The starting design was a 126-residue nanobody (VHH) that sat with its CDR2 and CDR3 loops against a helix and neighbouring strands of its target, a muconolactone isomerase domain-containing protein. All structures and binding effects described here were computed, and experiments might show otherwise.

Target sequence: MRMMLRLQVPAEAGSQAMRAGRIGPLMQDLMKRVQPEAAYFHEQNGMRGASIVFDLESPALMPAIAEPLYQELGATVEFLPVMNMEDMQQALAEVQPDS

Starting nanobody sequence: EVQLLESGGGEVQPGGSLRLSCAASGFTSSIKLMSWYRQAPGKQREWVSTIVIGWGPLYAESVKGRFTISRDNAKNTLYLQMSSLRAEDTAVYYCAAGKEAVVRGDLFPEKDMDYWGQGTLVTVKP

Here is the predicted structure of the unmutated complex.
């Protein structure tokens, strides 16, 4: 299932992790684990954030993905099902009434 | 427009060290990440290391523990400290910059980079 992981790192915890050199290794571990279709790194409201689109093979994998982000970064983590254009076209075809 | 200029390449013995520099000029406020790539003779260009502005460094497995990427924000300069150099590190090293911090798989694909330097040659003697 195409999933977007959204994370946001509190400013203080993010600065501590950056000074400790922990952010890079954590992000590399995350990228290796989920093998993203695309990942975007950004800032919002003065806090580091990332939006990571990947294929979630099973919801049972969600705790292993999220827990390091919680514990090491104090991050907020959201998982959202998402569609690309191909997915959207398929979805529109399924909701069209037959005539 | 952003211009990138690499320097610091040269010849070195196995086990030696070099420090590469990449000076960025122009509209550098648009840059979200800076990377090093390398191309050995007869091979495809490969990703070496990236620093995502605000997020810190990432490394290819082949250089992890031997190379250190860093950035001087005041000078808009990217560095690659290379140590424990091996013959297989011989390549032209390229600096690149992107306006979007995009990762695909566990790599930073070169097709997503917006700006490129001309390269600097590193030769590790056999």

Residues are numbered sequentially along each chain, not by an antibody scheme. In CDR2, W55 lay among target I23, M27, F41, R48, G49 and A50, while V52 touched target F41 and L58 touched target Q28. The backbones of binder G54 and Y59 were hydrogen-bonded to target R48 and Q28, respectively. CDR3 ran alongside a target strand, where A101, V103 and G105 made main-chain hydrogen bonds with target F41, A39 and P36, in that order. Binder A101 also rested on target F41, V102 on Y40, V103 on M31 and F41, and D106 on M31 and K32, while R104 donated a hydrogen bond to the backbone of target E37. Framework E61 formed a salt bridge with target K32, with the like charge of binder K64 nearby.

As a variant of the starting design, W55S was predicted to be a weaker binder. The large indole had spanned helix residues I23 and M27 and strand residue F41 of the target, a nonpolar surface that a small, polar serine probably could not cover. The mutant could not be placed reliably on the target.

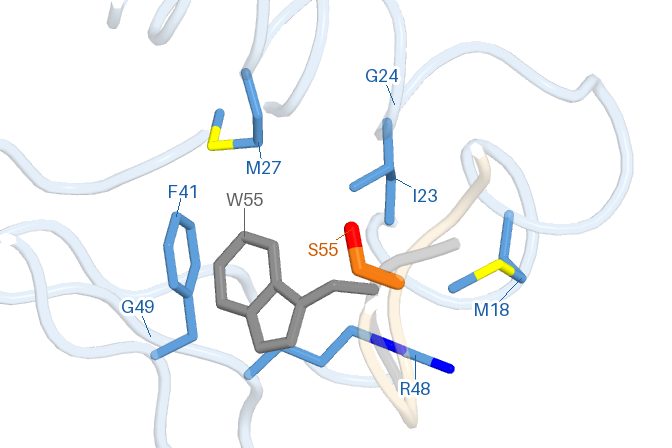
W55S, with the old side chain in gray, the new one in orange, and target M18, I23, G24, M27, F41, R48 and G49 in blue. Dashes in these pictures mark polar contacts in a single prediction; the text goes by what most predictions agree on, which may be fewer bonds.

Against the starting design, Y59F roughly tied on predicted binding and was not kept. Both residues hydrogen-bonded to target Q28 through their backbone, which suggested that the tyrosine hydroxyl added little.

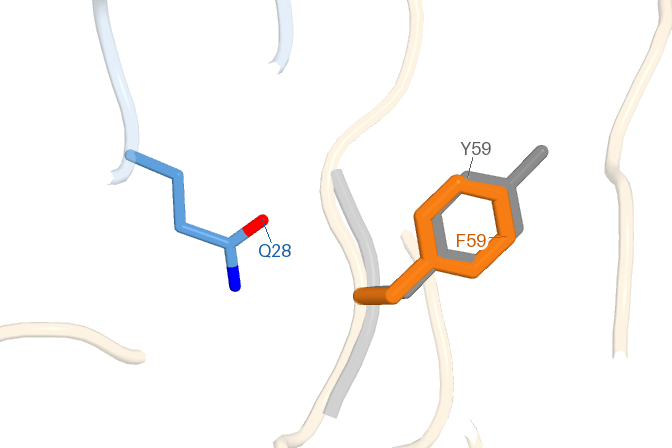
Y59F beside target Q28.

By the model's reckoning, the G56N mutant was a weaker binder than the starting design. Binder G56 had only grazed target M18, and no dependable pose emerged for the mutant, so contacts did not explain the loss. CDR2 may have needed the backbone freedom of glycine here.

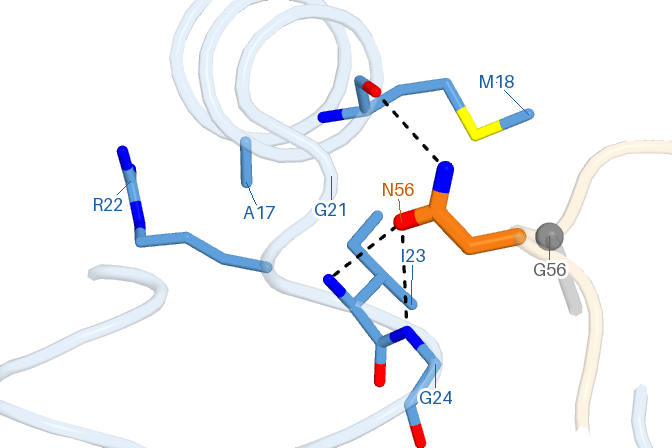
G56N with target A17, M18, G21, R22, I23 and G24.

Carrying G54P, the nanobody was impaired in computed binding relative to the starting design. The backbone of G54 had hydrogen-bonded to target R48, immediately beside binder W55. Proline restricts the main chain and may have distorted this part of CDR2, although the mutant's placement was too uncertain to show it.

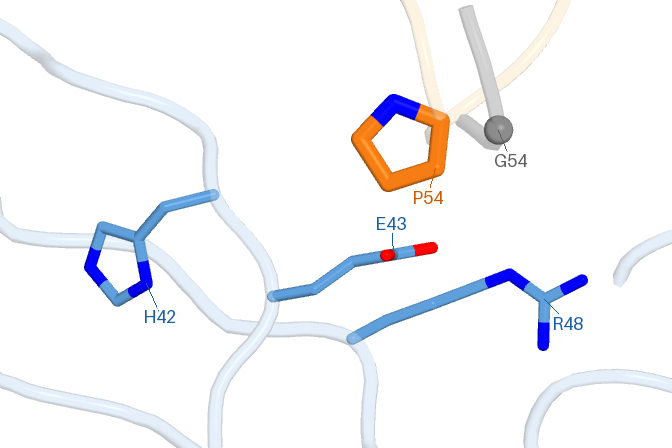
G54P near target H42, E43 and R48.

D106T was predicted to be about as effective a binder as the starting design and was not carried forward. The CDR3 aspartate had leaned on target M31 and K32, whereas threonine met only K32. Neither the M31 contact nor a negative charge beside the lysine appeared essential.

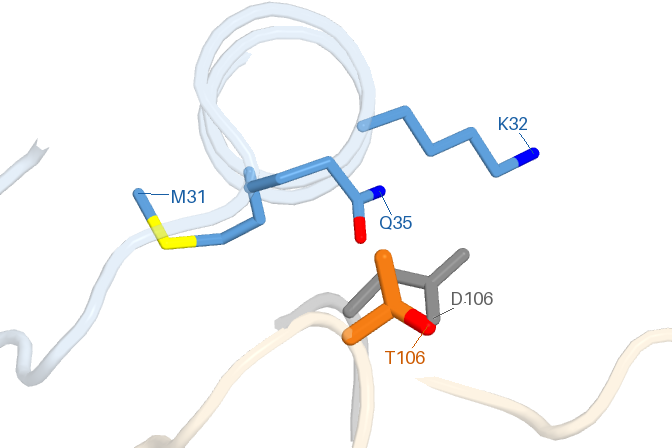
D106T with target M31, K32 and Q35.

Against the starting design, G105Y lost on predicted binding. Binder G105 had made a main-chain hydrogen bond with P36, in the loop leading into the target strand. The mutant had no well-defined binding position, perhaps because a bulky ring was incompatible with this close approach of the two backbones.

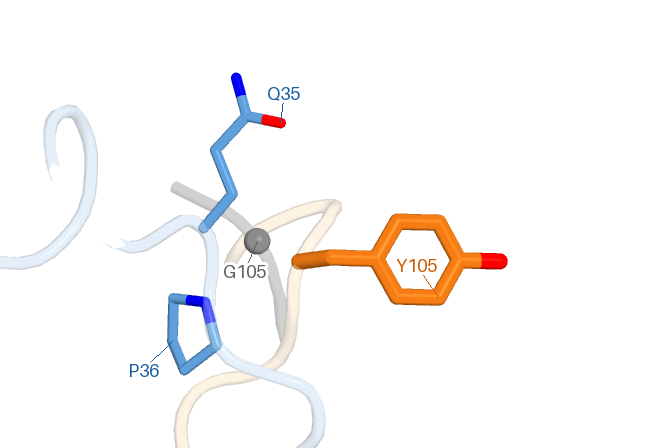
G105Y beside target Q35 and P36.

The W55Q mutant was modelled as a weaker binder than the starting design. Glutamine reaches farther than serine, but its flexible, polar side chain was presumably a poor substitute for an indole against target I23, M27 and F41. Its own contacts could not be assigned with confidence.

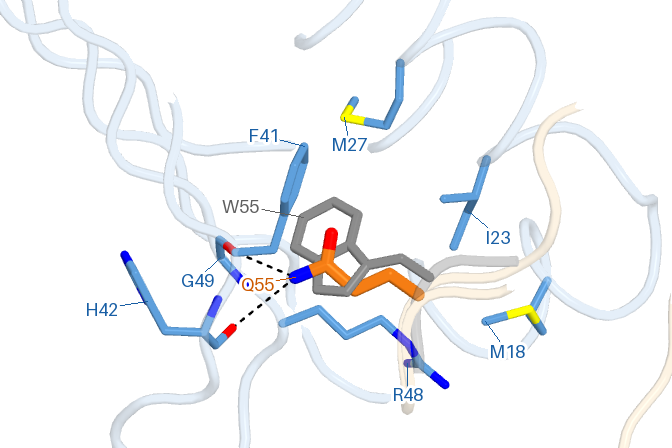
W55Q among target M18, I23, M27, F41, H42, R48 and G49.

With W55Y, predicted binding was impaired relative to the starting design. Tyrosine preserved an aromatic ring but gave no trustworthy pose. Taken with serine and glutamine, this suggested that the site between the target's helix and strands called for the size and shape of tryptophan.

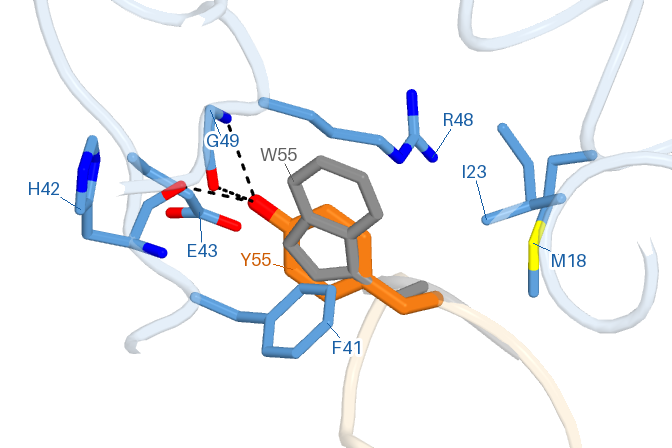
W55Y among target M18, I23, F41, H42, E43, R48 and G49.

As a variant of the starting design, G54A was a weaker binder in the calculations. It added only a methyl group where the binder backbone had bonded to target R48, yet left the pose uncertain. The loop may have used a conformation that glycine adopts more readily than other residues.

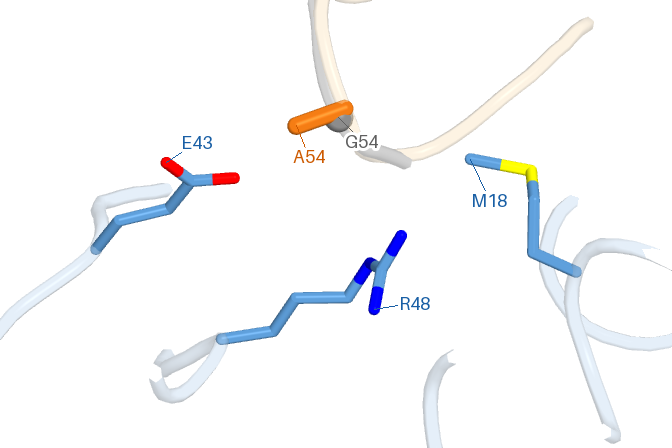
G54A near target M18, E43 and R48.

G54T was expected to lose to the starting design on binding. Threonine offered a hydroxyl near the original hydrogen bond to target R48, but no reliable arrangement of the complex was obtained. Since proline, alanine and threonine all fared worse, position 54 seemed to need glycine's flexibility or its lack of bulk.

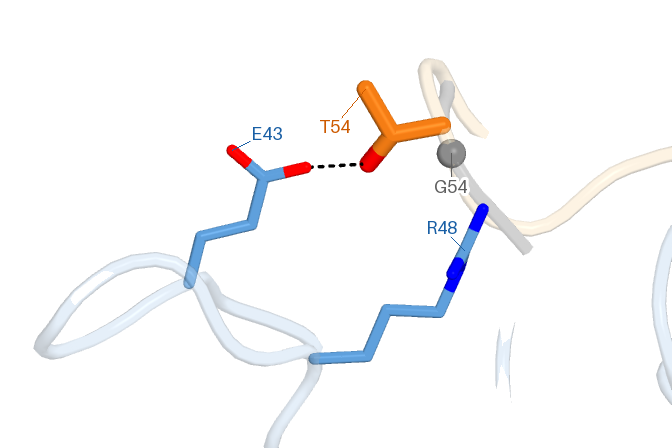
G54T near target E43 and R48.

By the model's reckoning, the L58F mutant was a stronger binder than the starting design, and it became the best design so far. Leucine had rested only on target Q28, whereas phenylalanine also reached M27 and F41, plausibly extending the hydrophobic cluster around binder W55. Elsewhere, binder V103 gained packing against target A39, and binder D106 lost its contacts with target M31 and K32.

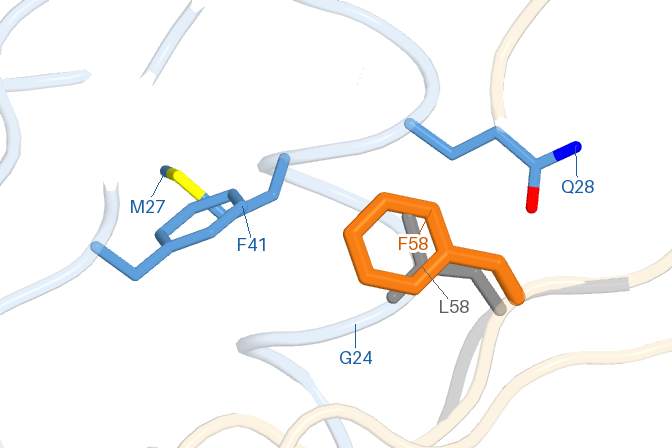
L58F with target G24, M27, Q28 and F41.

Carrying G105V, the nanobody was severely impaired in predicted binding relative to the L58F design. A β-branched residue replaced the glycine that had bonded to the backbone of target P36, and the mutant's position on the target was unresolved. As with tyrosine, crowding or reduced backbone freedom was a possible cause.

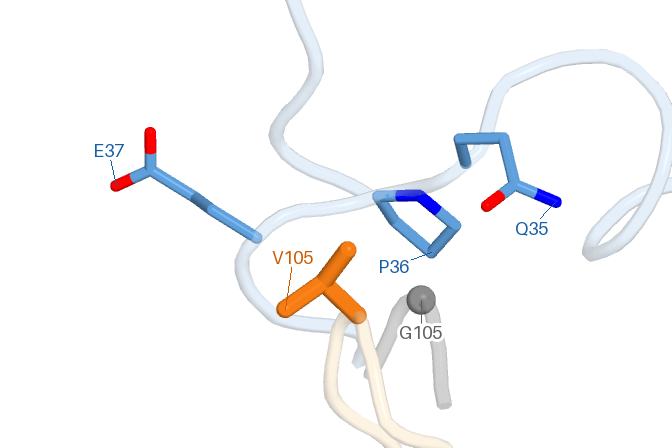
G105V beside target Q35, P36 and E37.

As a variant of the L58F design, V103I was predicted to be a stronger binder, making L58F/V103I the best design so far. Isoleucine retained valine's packing against target M31, A39 and F41 and its main-chain hydrogen bond with A39. The extra carbon may have filled this nonpolar space more completely. Binder D106 also regained its contacts with target M31 and K32.

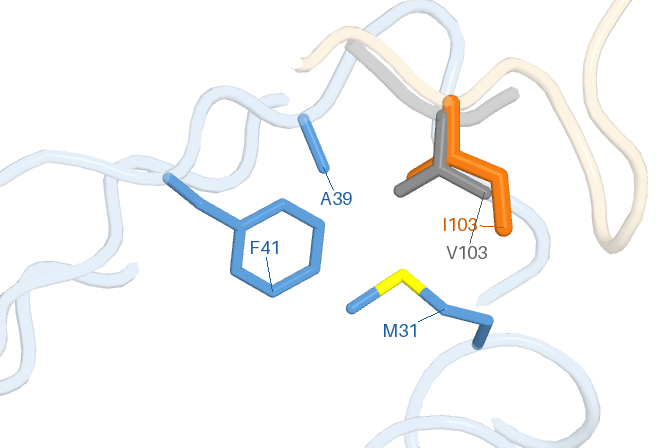
V103I against target M31, A39 and F41.

Against L58F/V103I, R104T lost heavily on computed binding. In that design the arginine only brushed target P36, E37, A38 and Y40, and threonine brushed just E37 and A38. Binder D106 lost its packing against target M31 and K32, but the same had accompanied the favorable L58F substitution, so the contacts did not account for so large a drop. A β-branched residue may have altered the shape of CDR3.

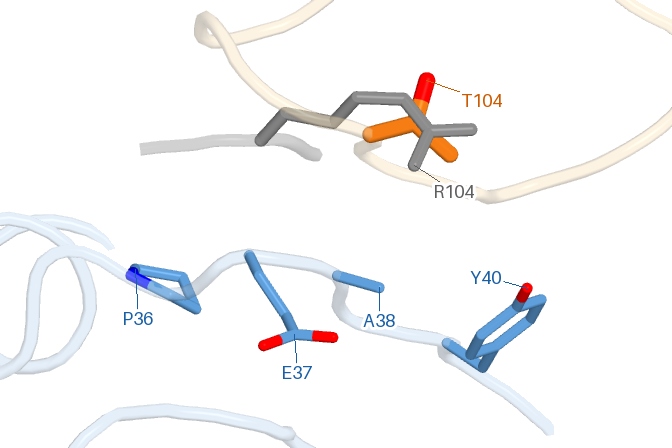
R104T with target P36, E37, A38 and Y40.

The L107T mutant was modelled as a far stronger binder than L58F/V103I, and L58F/V103I/L107T became the best design so far. Neither leucine nor threonine at this CDR3 position made persistent contact with the target, although binder E100 now lay against target Y40. The benefit was presumably indirect, with the smaller, more polar residue perhaps favoring a loop conformation suited to the target strand.

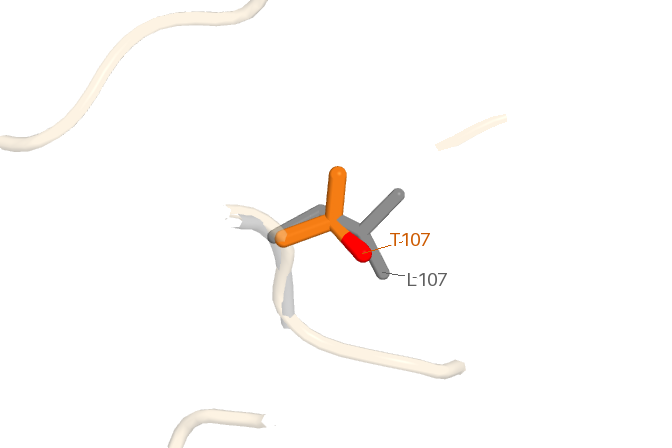
L107T, with no target residue close enough to be drawn.

With V52M, predicted binding was greatly impaired relative to the best design so far. Methionine touched target F41 as valine had, but binder F58 and A101 no longer packed against that ring, and binder E100 lost its contact with target Y40. The longer CDR2 side chain probably crowded the other residues gathered around F41.

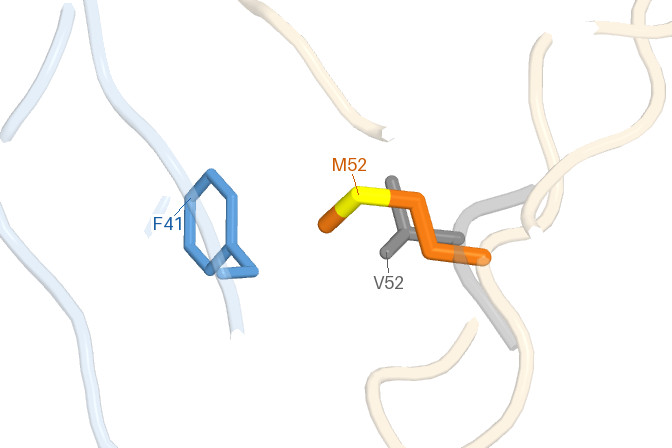
V52M against target F41.

As a variant of the best design so far, F58M was expected to be a weaker binder. Methionine reached the same target residues as phenylalanine, M27, Q28 and F41, so no lost partner explained the result. A flexible chain may have fitted this surface less well than a flat, rigid ring, in keeping with the poorer showing of leucine.

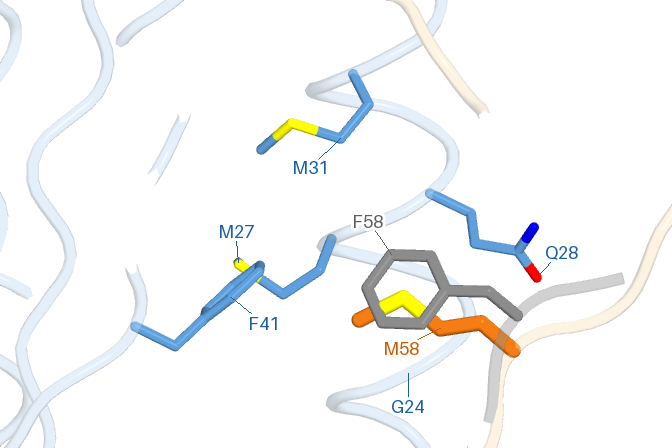
F58M with target G24, M27, Q28, M31 and F41.

Against the best design so far, F58H approximately tied on predicted binding, and phenylalanine was retained. Histidine kept the contacts with target M27 and Q28 but not the one with F41. Because methionine had reached F41 and still fared worse, a planar ring against the helix seemed to matter more than that contact.

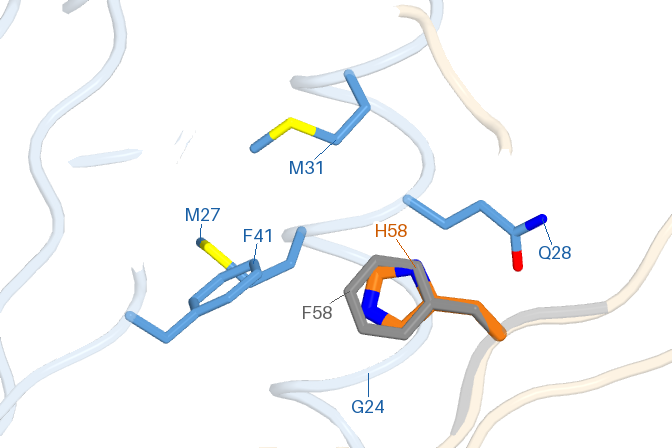
F58H with target G24, M27, Q28, M31 and F41.

By the model's reckoning, G56N, now introduced into the best design so far, gave a weaker binder than its parent. Glycine had only skimmed target M18 and G24. Asparagine hydrogen-bonded to the backbones of target M18, R22, I23 and G24 and pressed against M18, G21, I23 and G24. These added contacts did not explain the decline, which echoed the result in the starting design. Loop strain or the cost of stripping water from the amide may have outweighed them.

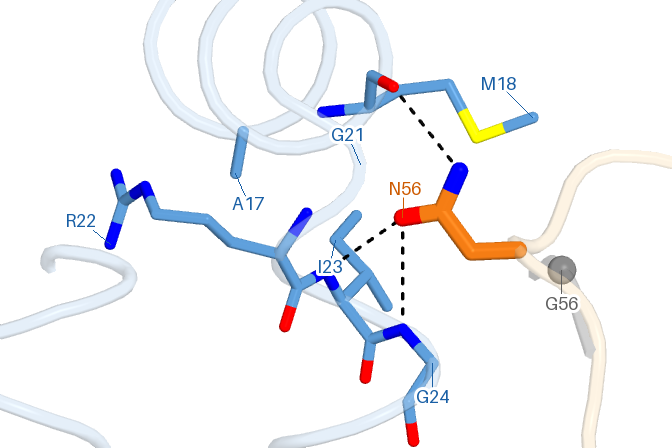
G56N with target A17, M18, G21, R22, I23 and G24.

The best design overall was L58F/V103I/L107T, which was predicted to bind far better than the starting design and had a confidently modelled interface.

Final nanobody sequence: EVQLLESGGGEVQPGGSLRLSCAASGFTSSIKLMSWYRQAPGKQREWVSTIVIGWGPFYAESVKGRFTISRDNAKNTLYLQMSSLRAEDTAVYYCAAGKEAVIRGDTFPEKDMDYWGQGTLVTVKP

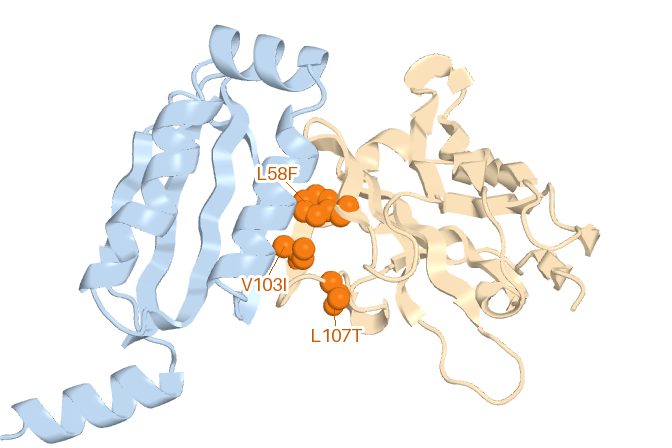
The whole final complex, with the target in pale blue, the binder in pale orange and the side chains of L58F/V103I/L107T as orange spheres.

Overall, the predictions favored a binder that covered the nonpolar surface formed by target I23, M27, M31 and F41 while pairing its CDR3 backbone with target P36, A39 and F41. On the binder, this meant tryptophan at 55, a flat ring at 58 (phenylalanine, or histidine about equally), isoleucine over valine at 103, and a compact valine at 52. The predictions also preferred glycine at 54, 56 and 105, arginine over threonine at 104, and threonine over leucine at 107, even though the last made no lasting contact with the target. Y59F and D106T were tolerated without benefit. The changes to avoid, by the same predictions, were shrinking W55, giving those glycines a side chain, placing methionine at 52 and using a non-aromatic residue at 58.